Client: The target is transcription initiation factor IIF subunit alpha from Mesangiospermae: MPPRGTQSSSRPGSTSGTPSSRAGSTSAAGPVTEEEIRAVLLQNAPVTTQDLVAKFKARLKSPEDKNAFAAILRRISKIQKTNGPNYVVLRDK

The starting nanobody, numbered sequentially along its chain, is: EVQLVESGGGLVQAGGSLRLFCAASGFTSSNSAMAWLRQAPGKRREWVALITPEDDQLYADSVKDRFTISRDNAKNTVSLQMNSLKPEDTAIYFCARRDPDGKSLWGQGTQVTVSS

Predicted starting complex, target first:
């Protein structure tokens, strides 16, 4: 005769969601890179200066991050002035 | 209903010329920045030329002095005159409306092939 076990009423609480880490999120939260700026300008160029800054605004909080961003832009891009908004285009070098 | 249709592509010898046209419908193209972009096989799409609502023209360095963007407001069209064509100009050419937030409306593209 197989014995019938008495079911224990002790149970751990419900399973909550496991936090997950995302390497992409950490990379996206770091300093803006030259390759990221190149990708935006290749895909969306010519883009206005306002729109370009808006795309990276969340990552341009400190003066150091802003200065690094500006330094990259000065090196890889040029400003095209118009009678309306100014545009950013990649340098052909 | 809102669309861009490119035309004028084809096969041309190096050193030759070709004129592309972009017909806009469903909106007034002169109220927007309008652009030409191109994509060669295995490469990323790159901008070529832009004309602003203020009639300013911008060009990529690789095409400056060879290509001319223009607009015919009566026909609601944008054109790209391409002179001194090189094999590296071979690509699908797209007309685009550039919206202020960086979004774009795209046409279907027209193939340009420059033989050496």
């Amino acid at each position: 005769m197989p014995p019938r076990g008495t079911q224990s009423s002790s149970r751990p609480g419900s399973t909550s969601g496991t936090p997950s880490s995302r390497a992409g999120s950490t990379s996206a939260a770091g300093p803006v890179t030259e390759e990221e700026i190149r990708a935006v300008l290749l895909q969306n160029a010519p883009v206005t200066t306002q729109d370009l800054v808006a795309k990276f605004k969340a990552r341009l909080k400190s003066p150091e991050d802003k200065n690094a961003f500006a330094a990259i832009l000065r090196r890889i891009s040029k400003i095209q002035k118009t009678n309306g908004p100014n545009y950013v285009v990649l340098r052909d070098k | 209903e809102v669309q861009l249709v490119e035309s004028g592509g084809g096969l041309v010898q190096a050193g030759g010329s070709l004129r592309l046209f972009c017909a806009a419908s469903g909106f007034t193209s002169s109220n927007s920045a309008m652009a030409w972009l191109r994509q060669a096989p295995g490469k990323r799409r790159e901008w070529v030329a832009l004309i602003t609502p203020e009639d300013d023209q911008l060009y990529a360095d690789s095409v400056k002095d060879r290509f001319t963007i223009s607009r015919d407001n009566a026909k609601n069209t944008v054109s790209l005159q391409m002179n001194s064509l090189k094999p590296e100009d071979t690509a699908i050419y797209f007309c685009a409306r550039r919206d202020p937030d960086g979004k774009s409306l795209w046409g279907q593209g027209t193939q340009v092939t420059v033989s050496s």

Consultant: Every structure and binding outcome here is a computed prediction, with nothing measured.

Client: Is binding gained or reduced with D56E?

Consultant: Reduced, by prediction, so the starting design stays. In the binder's CDR2 loop, Asp56 rests against target Thr82 and hydrogen-bonds to target Asn83, including its backbone. Glutamate keeps the charge with a longer reach, but this candidate has no reliable pose, so its contacts cannot be read.

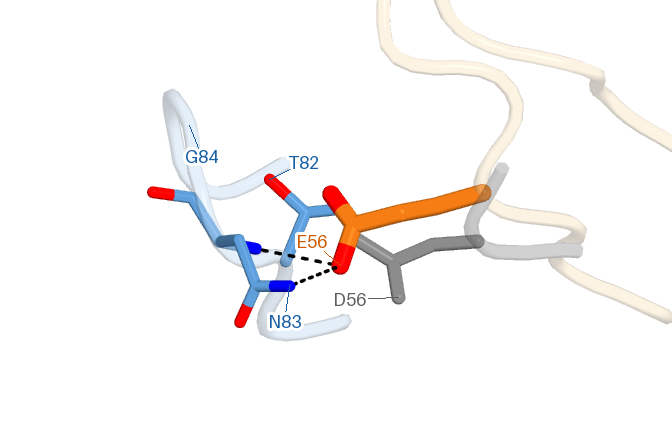
D56E near target Thr82 and Asn83, with the old side chain gray, the new one orange and target residues blue. The close-ups each come from a single predicted structure, whose polar contacts are dashed; the description keeps to bonds found in a majority of the models.

Client: Is it true that M34T+D56E+R98K would leave binding unaffected?

Consultant: No, predicted binding rises, making this the running best. The pose shifts. In CDR3, Lys98 keeps arginine's hydrogen bond to the target's Asn44 backbone and now lies against target Pro46. Binder Glu56 reaches target Thr82 and Asn83, while Thr34 in CDR1 makes no lasting contact. Since D56E alone fares worse, context evidently matters, but no single substitution can take the credit.

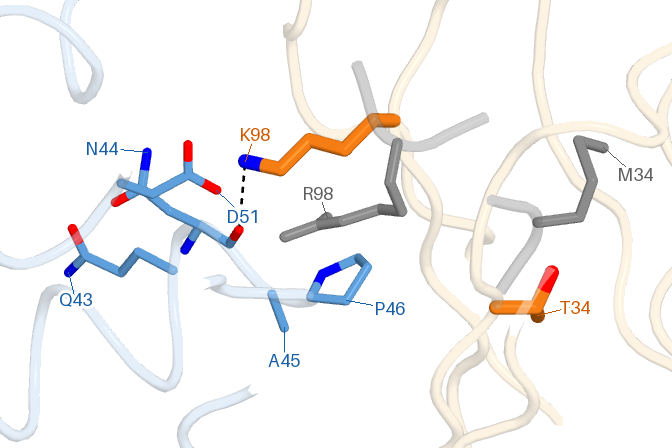
R98K and M34T, with target Asn44, Pro46 and Asp51.

Client: Is the L50W+Y59S variant worth pursuing?

Consultant: No, it is predicted to bind far worse and has no dependable pose. In CDR2, Leu50 sits against target Tyr87, while Tyr59 has no stable contact. Tryptophan may be too bulky beside that aromatic ring, though the serine could also contribute.

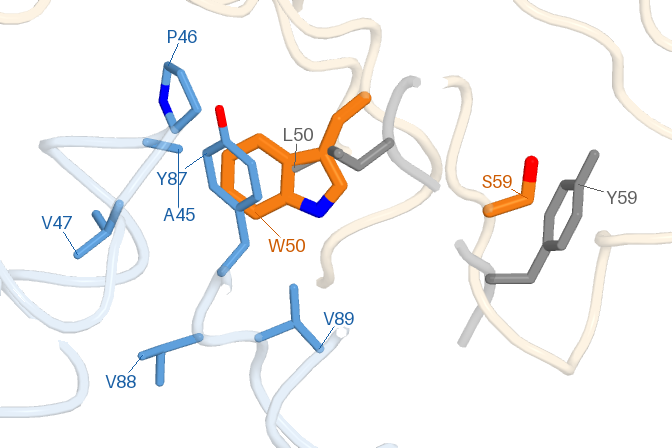
L50W and Y59S, with target Pro46, Tyr87 and Val89.

Client: Is binding gained or reduced with L58N?

Consultant: Gained in the prediction, and it becomes the running best. Binder Leu58 only leans on target Gln80, whereas Asn58 hydrogen-bonds to both Gln80 and Lys78 on that target strand. A small amide plausibly suits these polar neighbours better than a hydrocarbon. Binder Leu50 also reaches target Val89, although binder Asp61 loses its salt bridge to target Lys78.

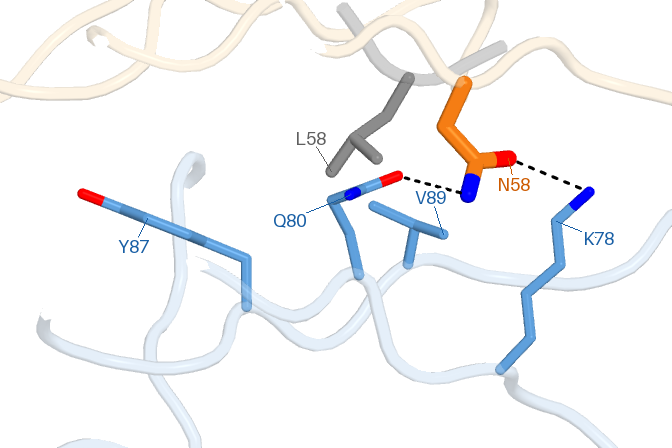
L58N, with target Lys78 and Gln80.

Client: Would Q57T+N58H+K98R leave binding unaffected?

Consultant: No, computed binding drops sharply. Binder His58 keeps the hydrogen bond to target Gln80 but loses the one to Lys78. Binder Thr57 gives up a glancing contact with target Gln80. In the running best, Lys98 now bonds to the target's Pro46 backbone and Asp51, and arginine does likewise. That points tentatively to position 58, without isolating it.

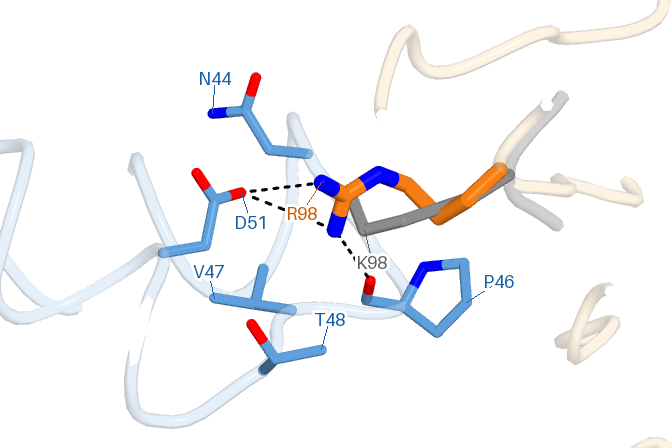
K98R, with target Pro46 and Asp51.

Client: Is A33G+R97D+S104R worth pursuing?

Consultant: No, predicted binding is far weaker, and no convincing pose emerges. Binder Ala33 nestles against target Tyr87 and makes a backbone hydrogen bond to it. In CDR3, Arg97 grazes target Pro46, and Ser104 bonds to the target backbone at Asn44 and Ala45. Removing a methyl, reversing a charge and replacing a small hydroxyl side chain could each cost something.

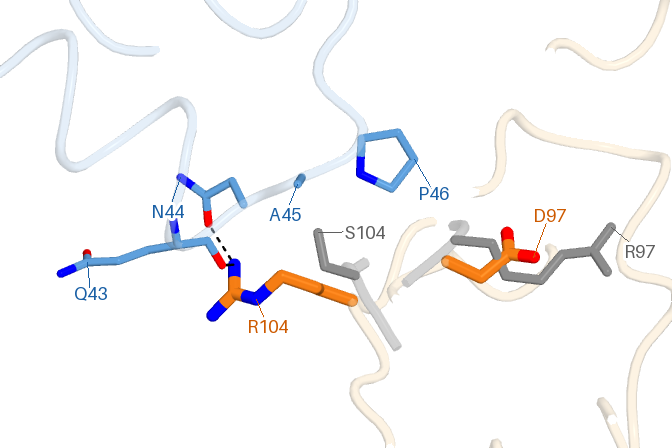
S104R and R97D, with target Asn44, Ala45 and Pro46.

Client: Does T52S+N58D gain or reduce binding?

Consultant: It reduces predicted binding. Binder Asp58 forms a salt bridge with target Lys78, but no longer hydrogen-bonds to Gln80. In CDR2, Ser52 lacks threonine's methyl and keeps target Thr82 while losing Gln80. The new charge pair apparently doesn't compensate, though either substitution could be responsible.

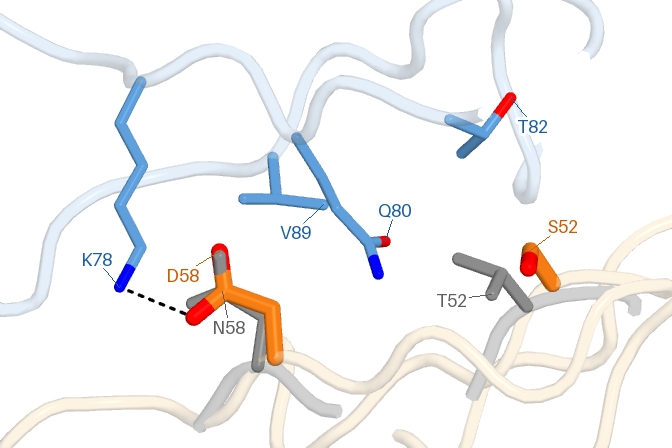
N58D and T52S, with target Lys78, Gln80 and Thr82.

Client: Is it true that S32L+A33I+L50F would leave binding unaffected?

Consultant: No, modelled binding falls steeply. Binder Ile33 and Phe50 both add contact with target Pro46, but position 33 loses its backbone hydrogen bond to target Tyr87. In CDR1, Leu32 loses serine's faint contacts with both target residues. Extra bulk may crowd this hydrophobic patch, so touching more of it need not help.

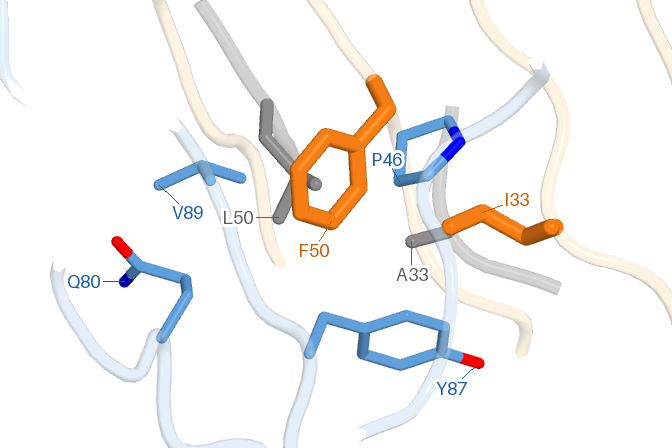
L50F and A33I, with target Pro46, Tyr87 and Val89.

Client: Is the E54G variant worth pursuing?

Consultant: Yes, it is predicted to bind better and becomes the running best. Binder Glu54 touches target Thr82 and Asn83 and bonds to the latter's backbone, and glycine gives all that up. Meanwhile, binder Thr52 gains target Tyr87 and binder Glu56 gains target Thr82. Perhaps a more flexible, less acidic CDR2 settles more comfortably.

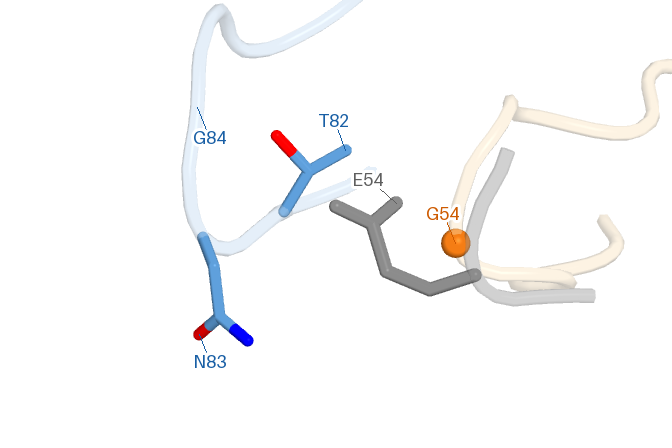
E54G, with target Thr82 and Asn83.

Client: Is binding gained or reduced with T52V?

Consultant: Reduced, according to the prediction. Binder Val52 keeps threonine's contacts with target Thr82 and Tyr87 and adds Gln80, while binder Glu56 loses target Thr82. The two side chains are similar in shape, so the missing hydroxyl may matter, although no hydrogen bond from it to the target appears.

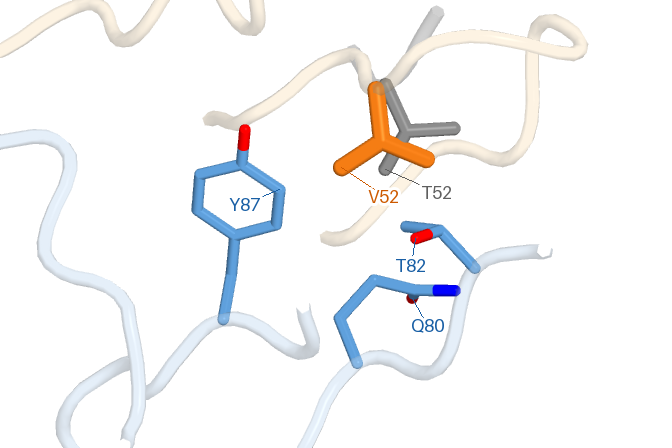
T52V, with the old binder overlaid on the new pose, near target Gln80, Thr82 and Tyr87.

Client: Would T28I+D99L leave binding unaffected?

Consultant: No, predicted binding rises, and this is the new running best. Neither position 28 in CDR1 nor 99 in CDR3 holds a contact with the target, before or after. Elsewhere, binder Leu50 gains target Pro46, and binder Lys98 trades its bond to the target's Asn44 backbone for Thr48 contact and an Asp51 salt bridge. The effect seems indirect, possibly through loop shape.

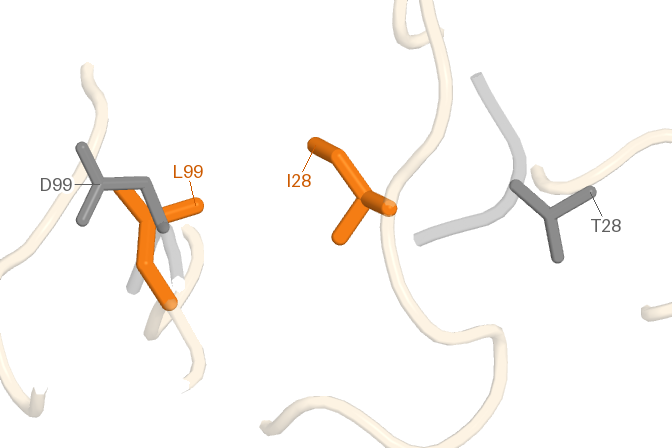
T28I and D99L, with no target residue close enough to draw.

Client: Is A35V+E56D+Y59D worth pursuing?

Consultant: No, it is expected to bind much worse. In CDR1, Val35 presses on target Ala45 and Pro46, which alanine only brushes. The shorter binder Asp56 loses target Thr82, and binder Asp59 loses tyrosine's backbone hydrogen bond to target Lys78. Binder Leu50 also leaves target Pro46 and Gln80, suggesting a disturbed fit with no single clear cause.

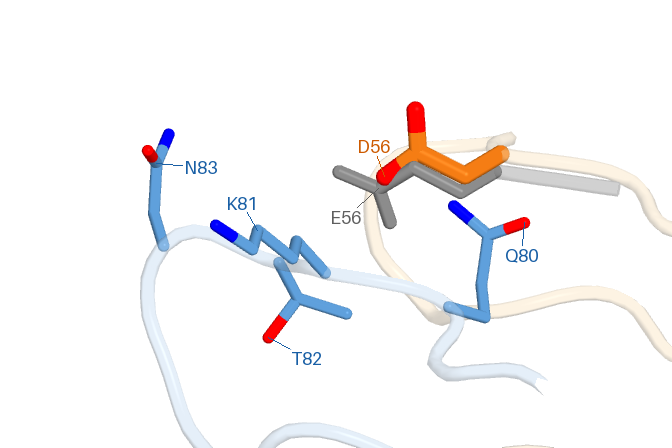
E56D, with target Gln80, Thr82 and Asn83.

Client: Is binding gained or reduced with A35P+Y59S?

Consultant: Greatly reduced, in the model. Binder Ser59 retains the backbone bond to target Lys78. Binder Pro35 meets target Ala45 and Pro46, but binder Ala33, Leu37 and Leu50 each lose contact with that target loop. Proline may distort the binder's strand, though losing the tyrosine could matter too.

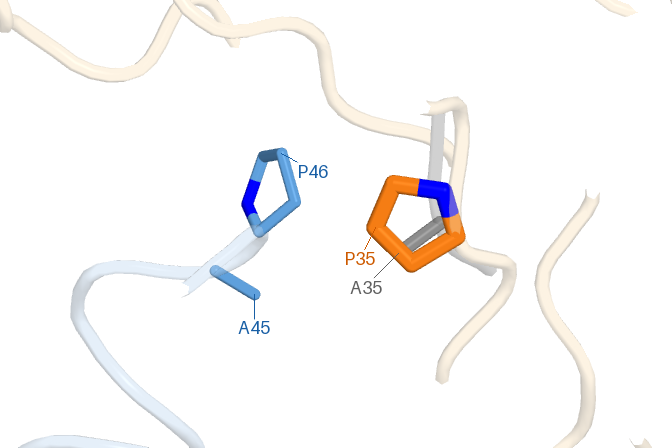
A35P, with target Ala45 and Pro46.

Client: Is it true that Y59R would leave binding unaffected?

Consultant: No, predicted binding drops a long way. Binder Arg59 loses the backbone bond to target Lys78 and merely skims target Asp92. Binder Thr52 and Pro53 also come off target Tyr87. A long, charged side chain here may unsettle how CDR2 sits.

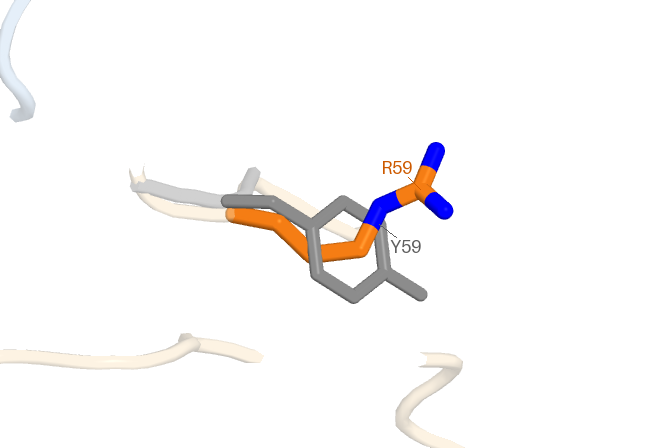
Y59R, with the old binder overlaid on the new pose and no target residue close enough to draw.

Client: Is the S104P variant worth pursuing?

Consultant: No, its predicted binding is weaker. Binder Ser104 hydrogen-bonds to the target backbone at Asn44 and Ala45, whereas proline just rests against Asn44. Proline has neither a hydroxyl nor a backbone NH to donate, and its ring restricts CDR3, so lost bonding and altered shape could both contribute.

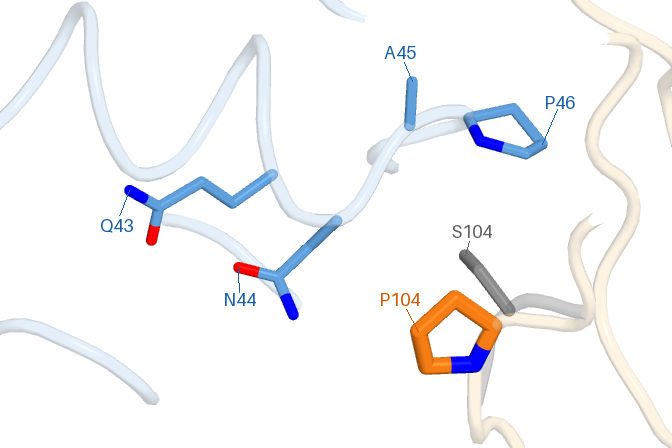
S104P, with target Asn44 and Ala45.

Client: Does Y59T gain or reduce binding?

Consultant: Neither, as predicted binding is about the same, so the running best keeps tyrosine. Binder Thr59 loses the backbone bond to target Lys78 and only grazes it. That bond and the aromatic ring therefore seem dispensable, and their loss alone cannot explain arginine's result.

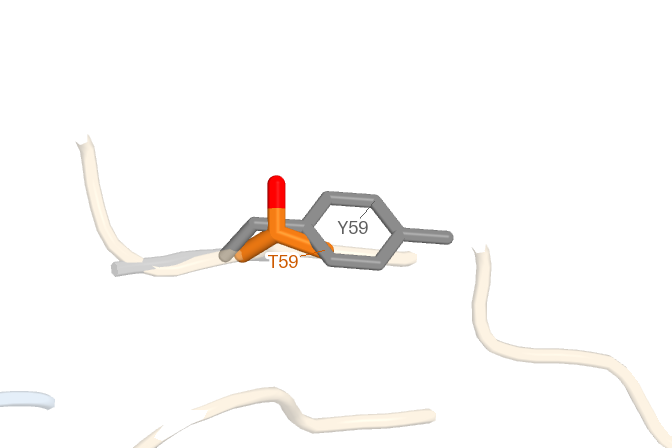
Y59T, with no target residue close enough to draw.

Client: Would T52S+K98L leave binding unaffected?

Consultant: No, computed binding falls heavily, and the pose is too uncertain to read. Binder Lys98 lies along target Pro46 and Thr48, bonding to the Pro46 backbone and pairing with Asp51. Leucine offers hydrocarbon without the charged tip, a plausible cause. However, Ser52 also trims a binder side chain that touches target Thr82 and Tyr87.

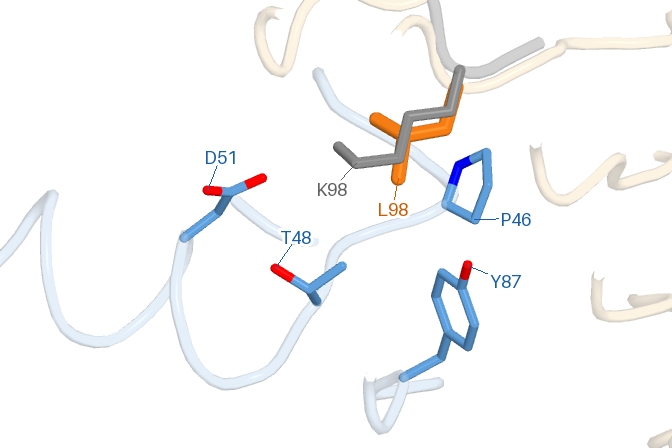
K98L, with target Pro46, Thr48 and Asp51.

Client: Is S104A worth pursuing?

Consultant: No, it is predicted to bind worse. Binder Ala104 is hardly in touch with target Asn44 and Ala45, and serine's hydrogen bonds to their backbone are gone. Alanine removes only the hydroxyl, without proline's rigidity, so the two results together suggest that this group matters.

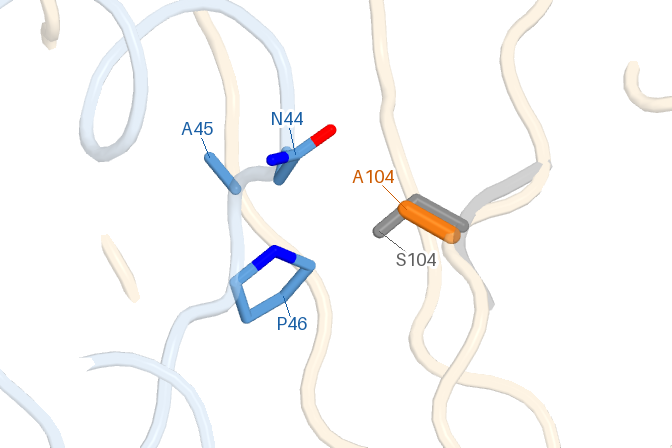
S104A, with target Asn44 and Ala45.

Client: Is binding gained or reduced with E56D+A96L?

Consultant: Much reduced, by prediction. Binder Asp56 keeps target Thr82 and bonds to the Asn83 backbone, but loses Gln80. At the base of CDR3, Leu96 presses on target Ala45, which alanine barely reaches, while binder Leu37 loses that contact. Crowding is plausible, but the two substitutions can't be separated.

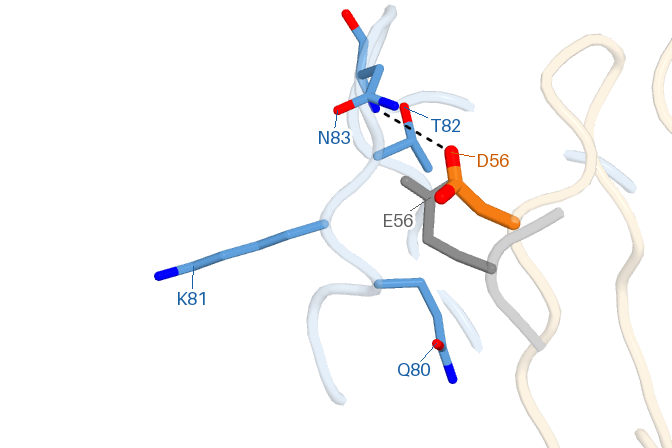
E56D, with target Gln80, Thr82 and Asn83.

Client: Which design comes out best overall?

Consultant: The one carrying T28I+M34T+E54G+D56E+L58N+R98K+D99L. It is predicted to bind far better than the start, with a confidently modelled interface: EVQLVESGGGLVQAGGSLRLFCAASGFISSNSATAWLRQAPGKRREWVALITPGDEQNYADSVKDRFTISRDNAKNTVSLQMNSLKPEDTAIYFCARKLPDGKSLWGQGTQVTVSS

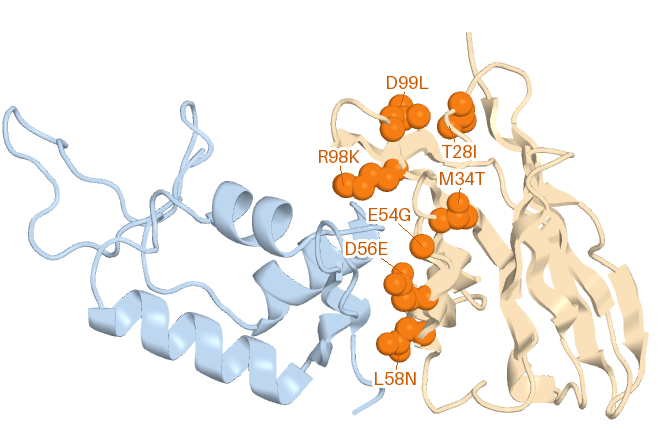
The whole final complex, with the target pale blue, the binder pale orange and side chains that differ from the start as orange spheres.

Client: What does this target want from a binder?

Consultant: The predictions favor modest side chains over the target's hydrophobic patch of Pro46, Tyr87 and Val89, supplied by binder Ala33 and Leu50. Framework residues extend the interface, with binder Leu37 against target Leu42 and Ala45, Trp47 against target Lys78, Val89 and Leu90, and Arg44 and Asp61 pairing with target Glu35 and Lys78 respectively.

Around that patch, they favor well-placed polar groups. The clearest single-substitution evidence supports binder Asn58 for target Lys78 and Gln80, Ser104 for the target's Asn44 and Ala45 backbone, and threonine over valine at 52, along with glycine at 54. Binder Lys98 facing target Asp51 and Glu56 beside target Gln80 and Thr82 also fit, though their support comes from combinations.

The predictions argue against removing the binder's hydroxyl at 104 or placing arginine at 59, where threonine is tolerated. Less certainly, because these changes come in groups, they disfavor losing the positive charge at 98 and adding bulk at binder positions 33, 35, 50 and 96.